Client: The target is a GNAT family acetyltransferase from Bacillaceae: MNYSTASLKGEDLVSCVELFRTIFQSAPWLESWSVPAVEERLRDLMNTPKSFGLALYAEGKMIGFTIGNSRRTSGGWNFYIAEFCIDNRLQGRGAGSFLMRSLEEFLEEKGVSSINLLTSHAGDAADFYIKNGFVEKENRIVMVKQT

The starting antibody Fv, numbered sequentially along each chain, is: VH: QVQLQQSDAELVKPGASVKISCKASGYTFTSKFYHWAKQKPEQGLEWIGYIDAYLDITKYNEKFKGKATLTADKSSSTAYMQLNSLTSEDSAVYFCKRGNVLHWGQGTTLTVSS VL: DIQMTQSPASLSVSVGETVTITCRASENINIWVAWYQQKQGKSPQLLVYAADNLKDGVPSRFSGSGSGTQYSLKINSLQSEDFGSYYCQHYTSPPYTFGGGTRLEIK

A model of the two together, with the target as the first chain:
């Protein structure tokens, strides 16, 4: 399987929407997403200040993408991964790790010293990030208030 | 302080193969991709391809598929490019480069002479 | 493939002059362009990345600019050590093609 990445552009939005829905409406995620809702979310992420994203291709077809943005910290720049997804039918072939490493190629050049994200405790997602050099920050929590 | 050291110039006959090395030092070898480029005097620079030294994933410029093979040896911190079925058109200076833009090796001159 | 059209191909100028070199991409490359300087017999050296970011240690008389498909490298108050060849390269997606180069010579 020959992988490559390309910097995300506005015209990629339609492909990203289709792929996002395919991935996250399937097991294990089973989320309910309308096309307009996904389009709004991804367009907003692409338009976030200091946004950057990559598409992942196999055999000329988009099989994944990531989008995030850089955030100023006291020690430099942190990159927050807002979306990171790979077509589940191609899992277990290094696709996700390759997308992550390709992202890192761009981020080092921009003075980014750390990357963070939010993910589920359970399942393969946390294991994937640990395998790719992330560590869990046990002194940080997510707080939610229903409104 | 040399970060990428390439192998010495090569003089080879048509039809042979050659393997050019690019030894990395001062950094974790597998932290970056390694790219290769070709430069002929009458032509500018051409991008050949890259390798992710950690995953052993390669991407080639279509022009160089079948001509070039990129490999990496983690134990020696060395990236390699093998060129096959050499012709006079392959005579050039070949560069390795660490990362998208960052660091270039010193170049390896290949002369293919009958 | 994205083509990079670099101009001029050569330029003869005097020390102290200001020089602008341009690259036009055949499609939007969204700032992912680098500029390199190459002295005769040496490897290329990075000057500018991501369109307008000067590499540490590069003199401030060098600057990059541009967006979309049009990008420029500017050298203010040219010094004798600035003569040589200059190349642009995009790195948005493979193949990461180079411009044809600009040879900067002493008048």

Consultant: All structures and binding effects here are model predictions, so experiments might show something different.

Client: What do VH D52A and VL T92N do?

Consultant: Asp52 forms a salt bridge with target Arg101, and Thr92 a backbone hydrogen bond with target Ser7. Predicted affinity decreases. The pose changes, Ala52 has no steady partner, and Asn92 bonds to target Lys110 instead. Losing the charge pair may be responsible.

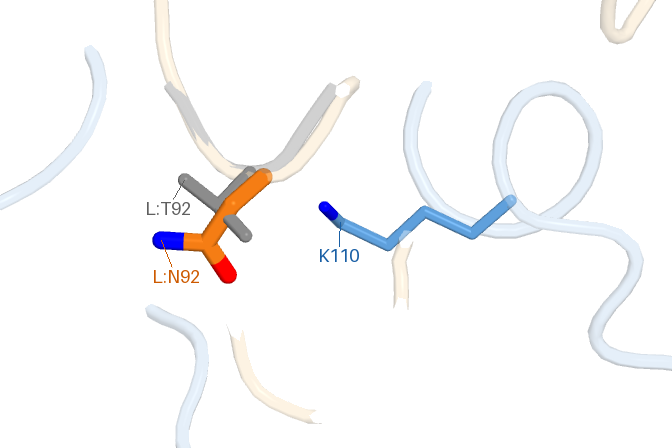
VL T92N near target Lys110, with old side chains gray, new ones orange and target residues blue. In every panel, a dashed line is a polar contact in that particular model; the discussion ignores those that don't recur across predictions.

Client: And VH V101I with VL Y49F and T92Q?

Consultant: Val101 grazes target Glu109, Tyr49 hydrogen-bonds to that residue's backbone, and Thr92 pairs with target Ser7. A predicted gain makes this the baseline. Phe49 loses its bond, but Ile101 rests against Glu109, while Gln92 keeps the backbone pairing, bonds further to Ser7 and reaches target Lys9. The longer side chains probably fit more closely.

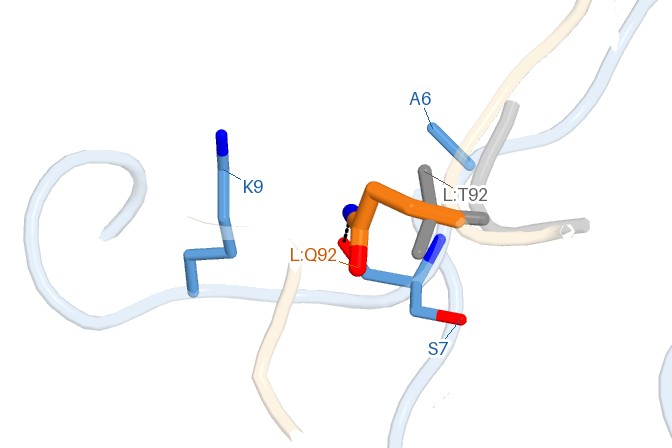
VL T92Q beside target Ala6, Ser7 and Lys9.

Client: What about VH L55A, K59P and N100D?

Consultant: Leu55 lies against target Ser97, Phe98 and Arg101, Lys59 meets Ser4, and Asn100 hydrogen-bonds to Glu109. The set is predicted to be deleterious. In a different pose, Ala55 retains only Phe98, Pro59 disengages and Asp100 loses the bonds, plausibly because Glu109 repels another acid.

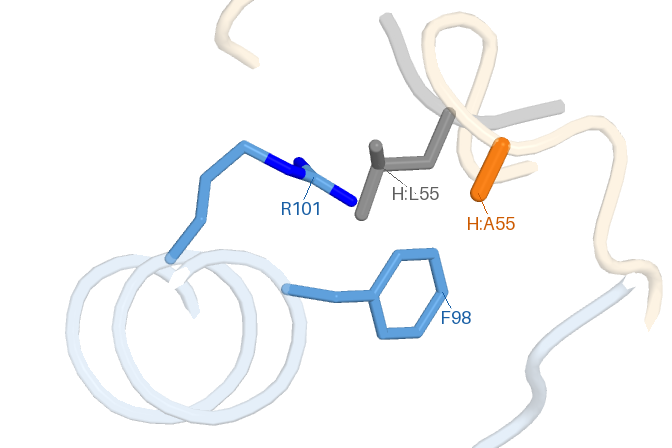
VH L55A with target Phe98 and Arg101.

Client: How about VH F33L and L102P with VL W32L?

Consultant: Phe33 covers the target helix at Phe98, Arg101 and Glu105. Leu102 touches Glu109, and Trp32 spans Ser7, Phe52, Phe106 and Lys110. The predicted loss is large, with no reliable pose. Leucines probably cannot replace those broad rings, and proline may distort CDR-H3.

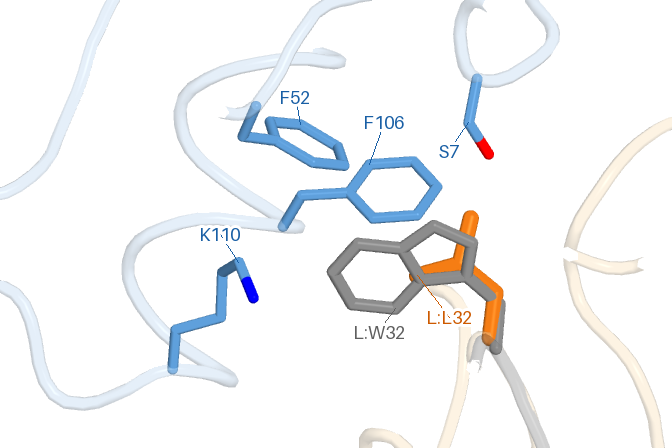
VL W32L with target Ser7, Phe52, Phe106 and Lys110.

Client: Take VH L55F and G99S with VL N28F and S93A.

Consultant: Leu55 sits on the target helix, Gly99 skims Glu105 and Glu109, Asn28 bonds through its backbone to Lys9, and Ser93 touches Ala6. This design scores far below the baseline and cannot be placed confidently. Added bulk may crowd the interface, though no single mutation can be blamed.

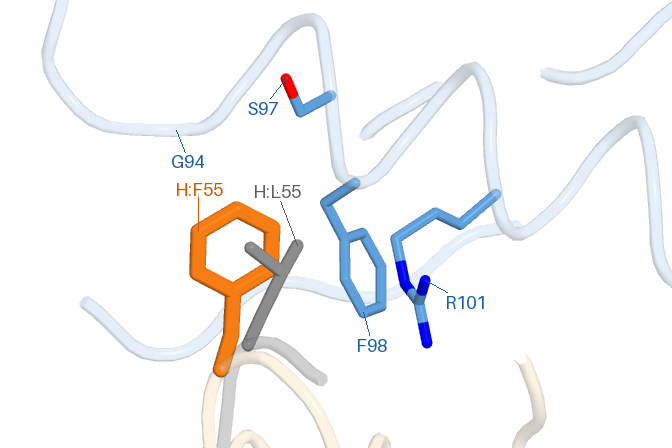
VH L55F near target Ser97, Phe98 and Arg101.

Client: What happens with VH S31G, Y50R and I57T?

Consultant: Ser31 brushes target Arg101 and Glu105. Tyr50 and Ile57 both contact target Phe98, and Ile57 also meets Tyr3. Predicted affinity falls sharply, leaving the pose uncertain. Charged and polar replacements likely suit this aromatic patch poorly.

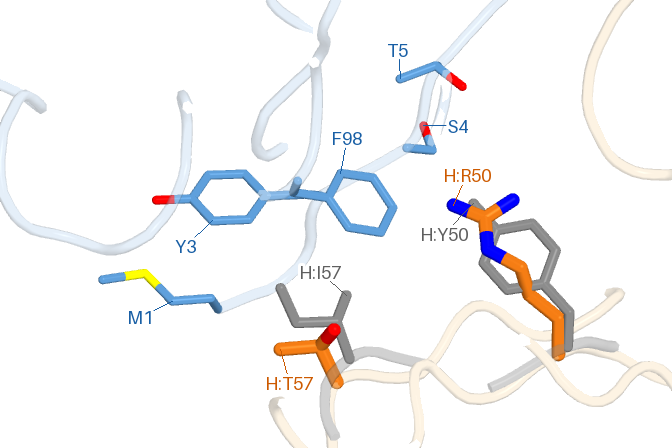
VH Y50R and I57T near target Tyr3 and Phe98.

Client: And VH F33Q and I57E with VL S93A?

Consultant: Phe33 and Ile57 share target Phe98, while Ser93 meets target Ala6. These are predicted to be very harmful, and no dependable arrangement emerges. Stripping nonpolar cover from Phe98 is a plausible cause.

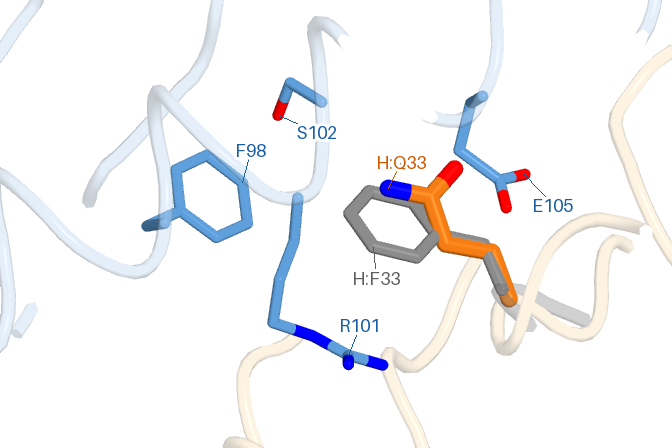
VH F33Q with target Phe98, Arg101 and Glu105.

Client: What of VH S31K, Y50F and L55W with VL N53I?

Consultant: Ser31 is at the fringe, Tyr50 and Leu55 touch target Phe98, and Asn53 has no steady partner. The result is a large predicted loss without a trustworthy pose. Tryptophan may be too bulky, and Lys31 could repel target Arg101.

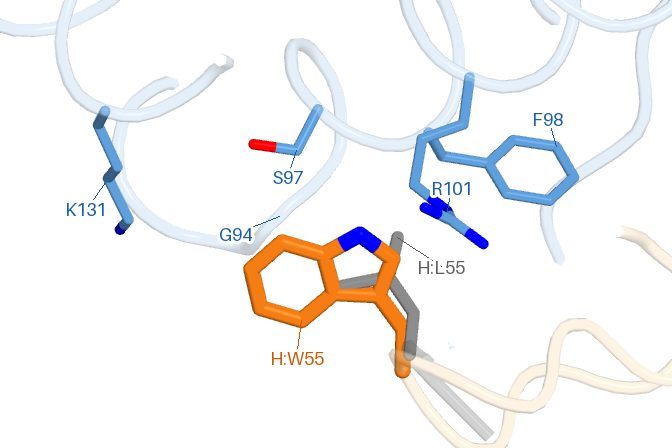
VH L55W near target Gly94, Phe98 and Arg101.

Client: How do VH S31K and F33Y fare with VL Q92G?

Consultant: Ser31 and Phe33 face the target helix, and Gln92 bonds to target Ser7. They score far below the baseline, with the pose unresolved. Tyrosine keeps the ring, but its hydroxyl may not fit. Glycine's flexibility or the added lysine could equally be at fault.

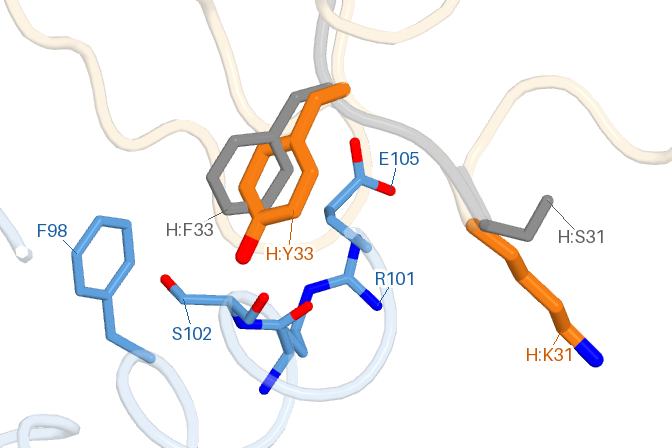
VH F33Y and S31K with target Phe98, Arg101 and Glu105.

Client: Consider VH Y54E and K59F with VL N30S and N53T.

Consultant: Tyr54 leans on target Arg101 and Lys59 on Ser4. Asn30 grazes target Leu8, while Asn53 is unengaged. Predicted affinity increases, so all four enter the baseline. Glu54 and Phe59 keep the same partners, the new VL residues hardly engage, and VH Tyr50 gains a bond to target Tyr3's backbone. Negative charge near Arg101 may help, although Glu54 shows no salt bridge.

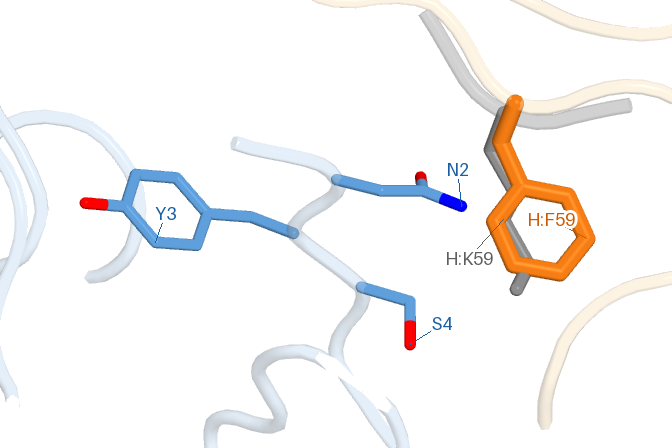
VH K59F beside target Asn2, Tyr3 and Ser4.

Client: What about VH D52G with VL N28S?

Consultant: Asp52 pairs with target Arg101 and touches Phe98, while Asn28 bonds to target Lys9 and Glu11. The pair is predicted to be strongly deleterious. The binder repositions, with Gly52 just skimming Glu105 and Ser28 detached. Both chains appear to lose polar anchors.

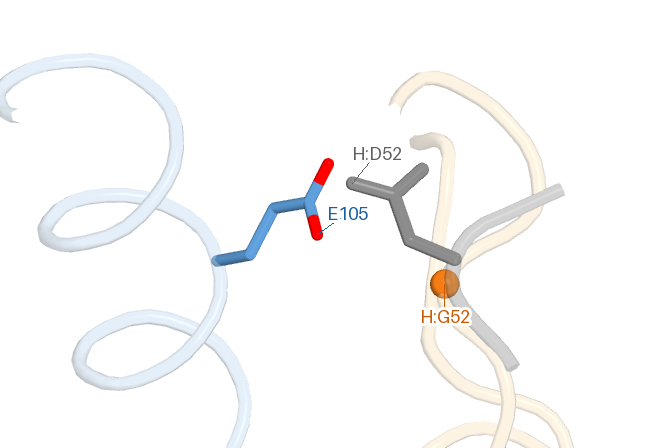
VH D52G near target Glu105.

Client: And VH E54M and F59R with VL Y91I?

Consultant: Glu54 contacts target Arg101, Phe59 meets Ser4, and Tyr91 rests on Phe106. Predicted affinity drops steeply, and placement is unreliable. Removing an aromatic partner from Phe106 may matter, as may making CDR-H2 more positive.

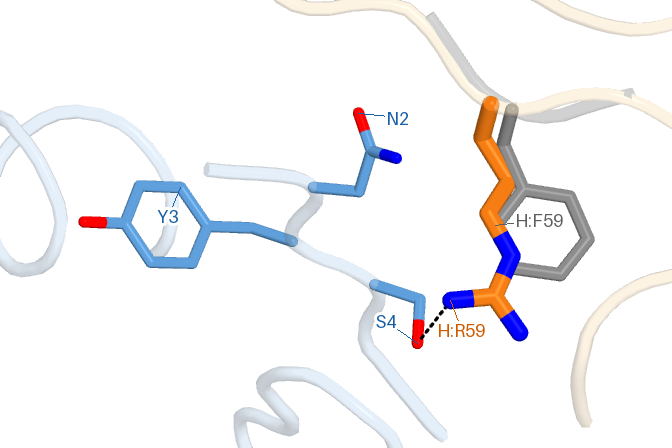
VH F59R with target Asn2, Tyr3 and Ser4.

Client: What do VH T30S and L55S do?

Consultant: Thr30 brushes target Arg101, and Leu55 lies against Gly94, Phe98 and Arg101. They are predicted to be beneficial and join the baseline. Both serines make little or no contact, but VH Phe33 now reaches target Ser102, and VH Arg98 forms a salt bridge with Glu105. Some contacts fade, including VH Tyr50's bond. Smaller side chains may let the helix settle better.

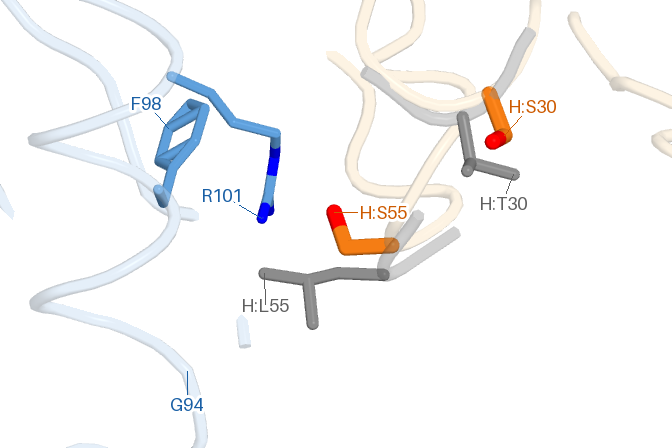
VH L55S and T30S near target Gly94, Phe98 and Arg101.

Client: How about VH D52Y with VL F49Y, Y91R and P94D?

Consultant: Asp52 pairs with target Arg101 and Tyr91 contacts Phe106. Phe49 only grazes Glu109, as Pro94 does Ser4 and Thr5. The predicted loss is severe, with no credible pose. Tyrosine cannot supply the salt bridge, and arginine probably suits Phe106 less well.

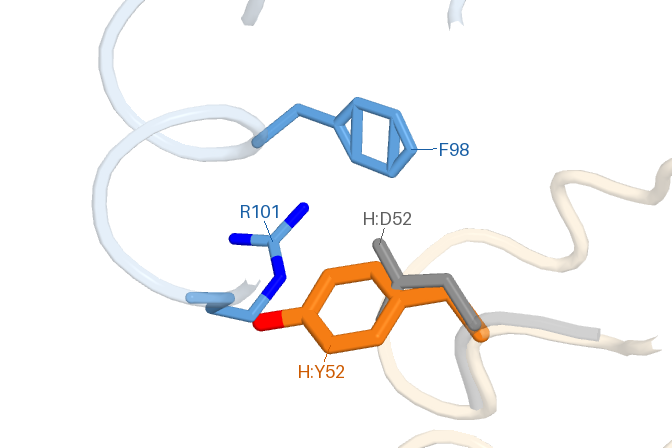
VH D52Y with target Phe98 and Arg101.

Client: Take VH E54K, I57F and I101K.

Consultant: Glu54 touches target Arg101, Ile57 spans Tyr3 and Phe98, and Ile101 meets Glu109. This design scores below the baseline. The pose shifts: Phe57 moves to Ser4, Lys101 leaves Glu109, and VH Phe33 slides toward Phe106. Lys54 sits close to Arg101, so repulsion may contribute.

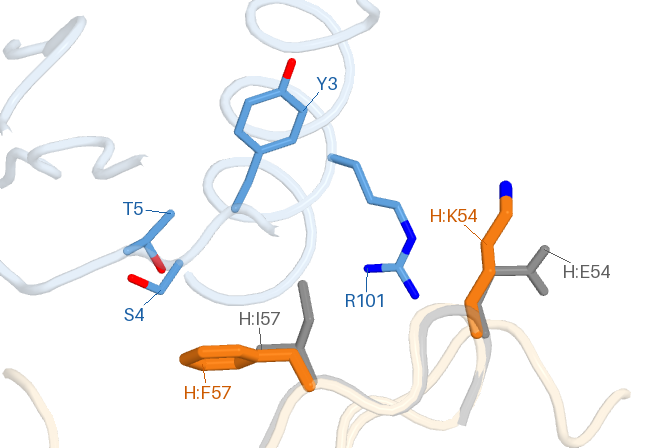
VH I57F and E54K with target Tyr3, Ser4 and Arg101.

Client: What happens with VH F33R, Y50N and E54D?

Consultant: Phe33 covers the target helix, Tyr50 skims Phe98 and the nearby strand, and Glu54 touches Arg101. The set is predicted to be highly harmful. Asp54 gains a salt bridge with Arg101, and Arg33 bonds to Ser102 and Phe98's backbone. However, Arg33 brings positive charge beside Arg101, Asn50 disengages, and VH Arg98 loses Glu105. The new bonds apparently cannot compensate.

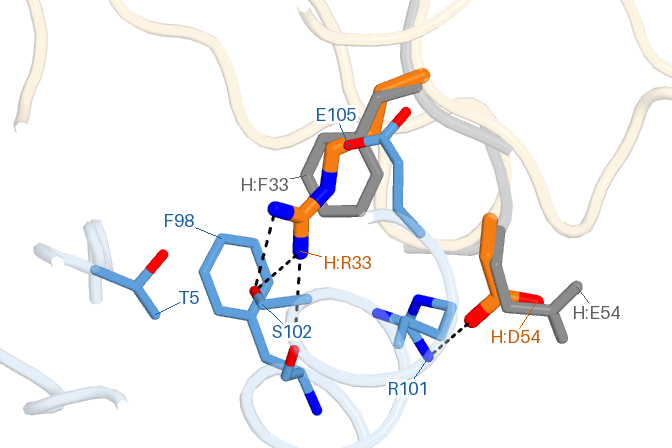
VH F33R and E54D with target Phe98, Arg101, Ser102 and Glu105.

Client: And VH S31G with I57F?

Consultant: Ser31 brushes target Arg101 and Glu105, while Ile57 contacts Tyr3 and Phe98. Predicted affinity decreases. Gly31 keeps the same light contacts, and Phe57 even adds target Met1 and Asn2, so the contacts do not explain the loss.

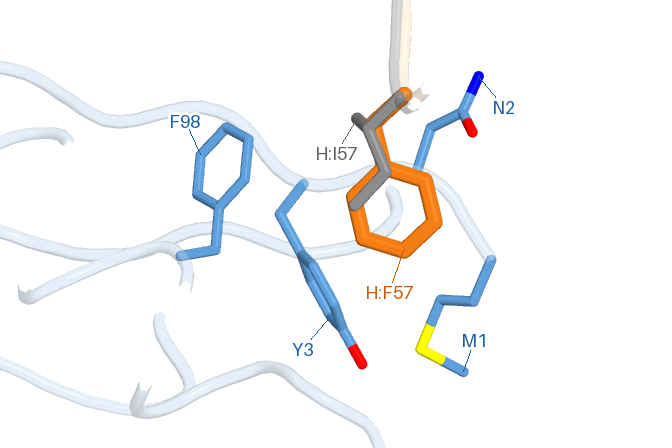
VH I57F with target Met1, Asn2, Tyr3 and Phe98.

Client: Which design is best overall?

Consultant: The one carrying VH T30S, Y54E, L55S, K59F and V101I with VL N30S, Y49F, N53T and T92Q. Its predicted interface is confident, and it scores far above the start: VH: QVQLQQSDAELVKPGASVKISCKASGYTFSSKFYHWAKQKPEQGLEWIGYIDAESDITFYNEKFKGKATLTADKSSSTAYMQLNSLTSEDSAVYFCKRGNILHWGQGTTLTVSS VL: DIQMTQSPASLSVSVGETVTITCRASENISIWVAWYQQKQGKSPQLLVFAADTLKDGVPSRFSGSGSGTQYSLKINSLQSEDFGSYYCQHYQSPPYTFGGGTRLEIK

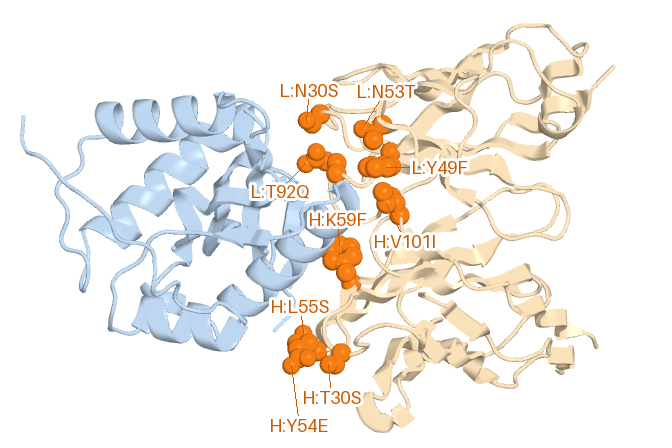
The final complex, target pale blue and binder pale orange, with changed side chains as orange spheres.

Client: What does this target want from a binder?

Consultant: The predictions favor nonpolar cover for its aromatic residues: VH Phe33 and Ile57 on target Phe98, and VL Trp32 and Tyr91 on target Phe106.

They also favor complementary charges. VH Asp52 pairs with target Arg101, with VH Glu54 nearby. VH Lys32 and Arg98 meet the acidic patch of Glu105 and Glu108, and VL Glu27 pairs with Lys9. Neutral amides supply hydrogen bonds, from VH Asn100 to target Glu109 and VL Gln92 to target Ser7, while VH Ile101 and Leu102 rest against Glu109.

Since mutations came in groups, individual effects remain inferences. Still, the predictions favor a small serine at VH 55 and disfavor large rings at VH 55 or 57, positive charge near target Arg101, and replacing VH Phe33, Tyr50 or Asp52.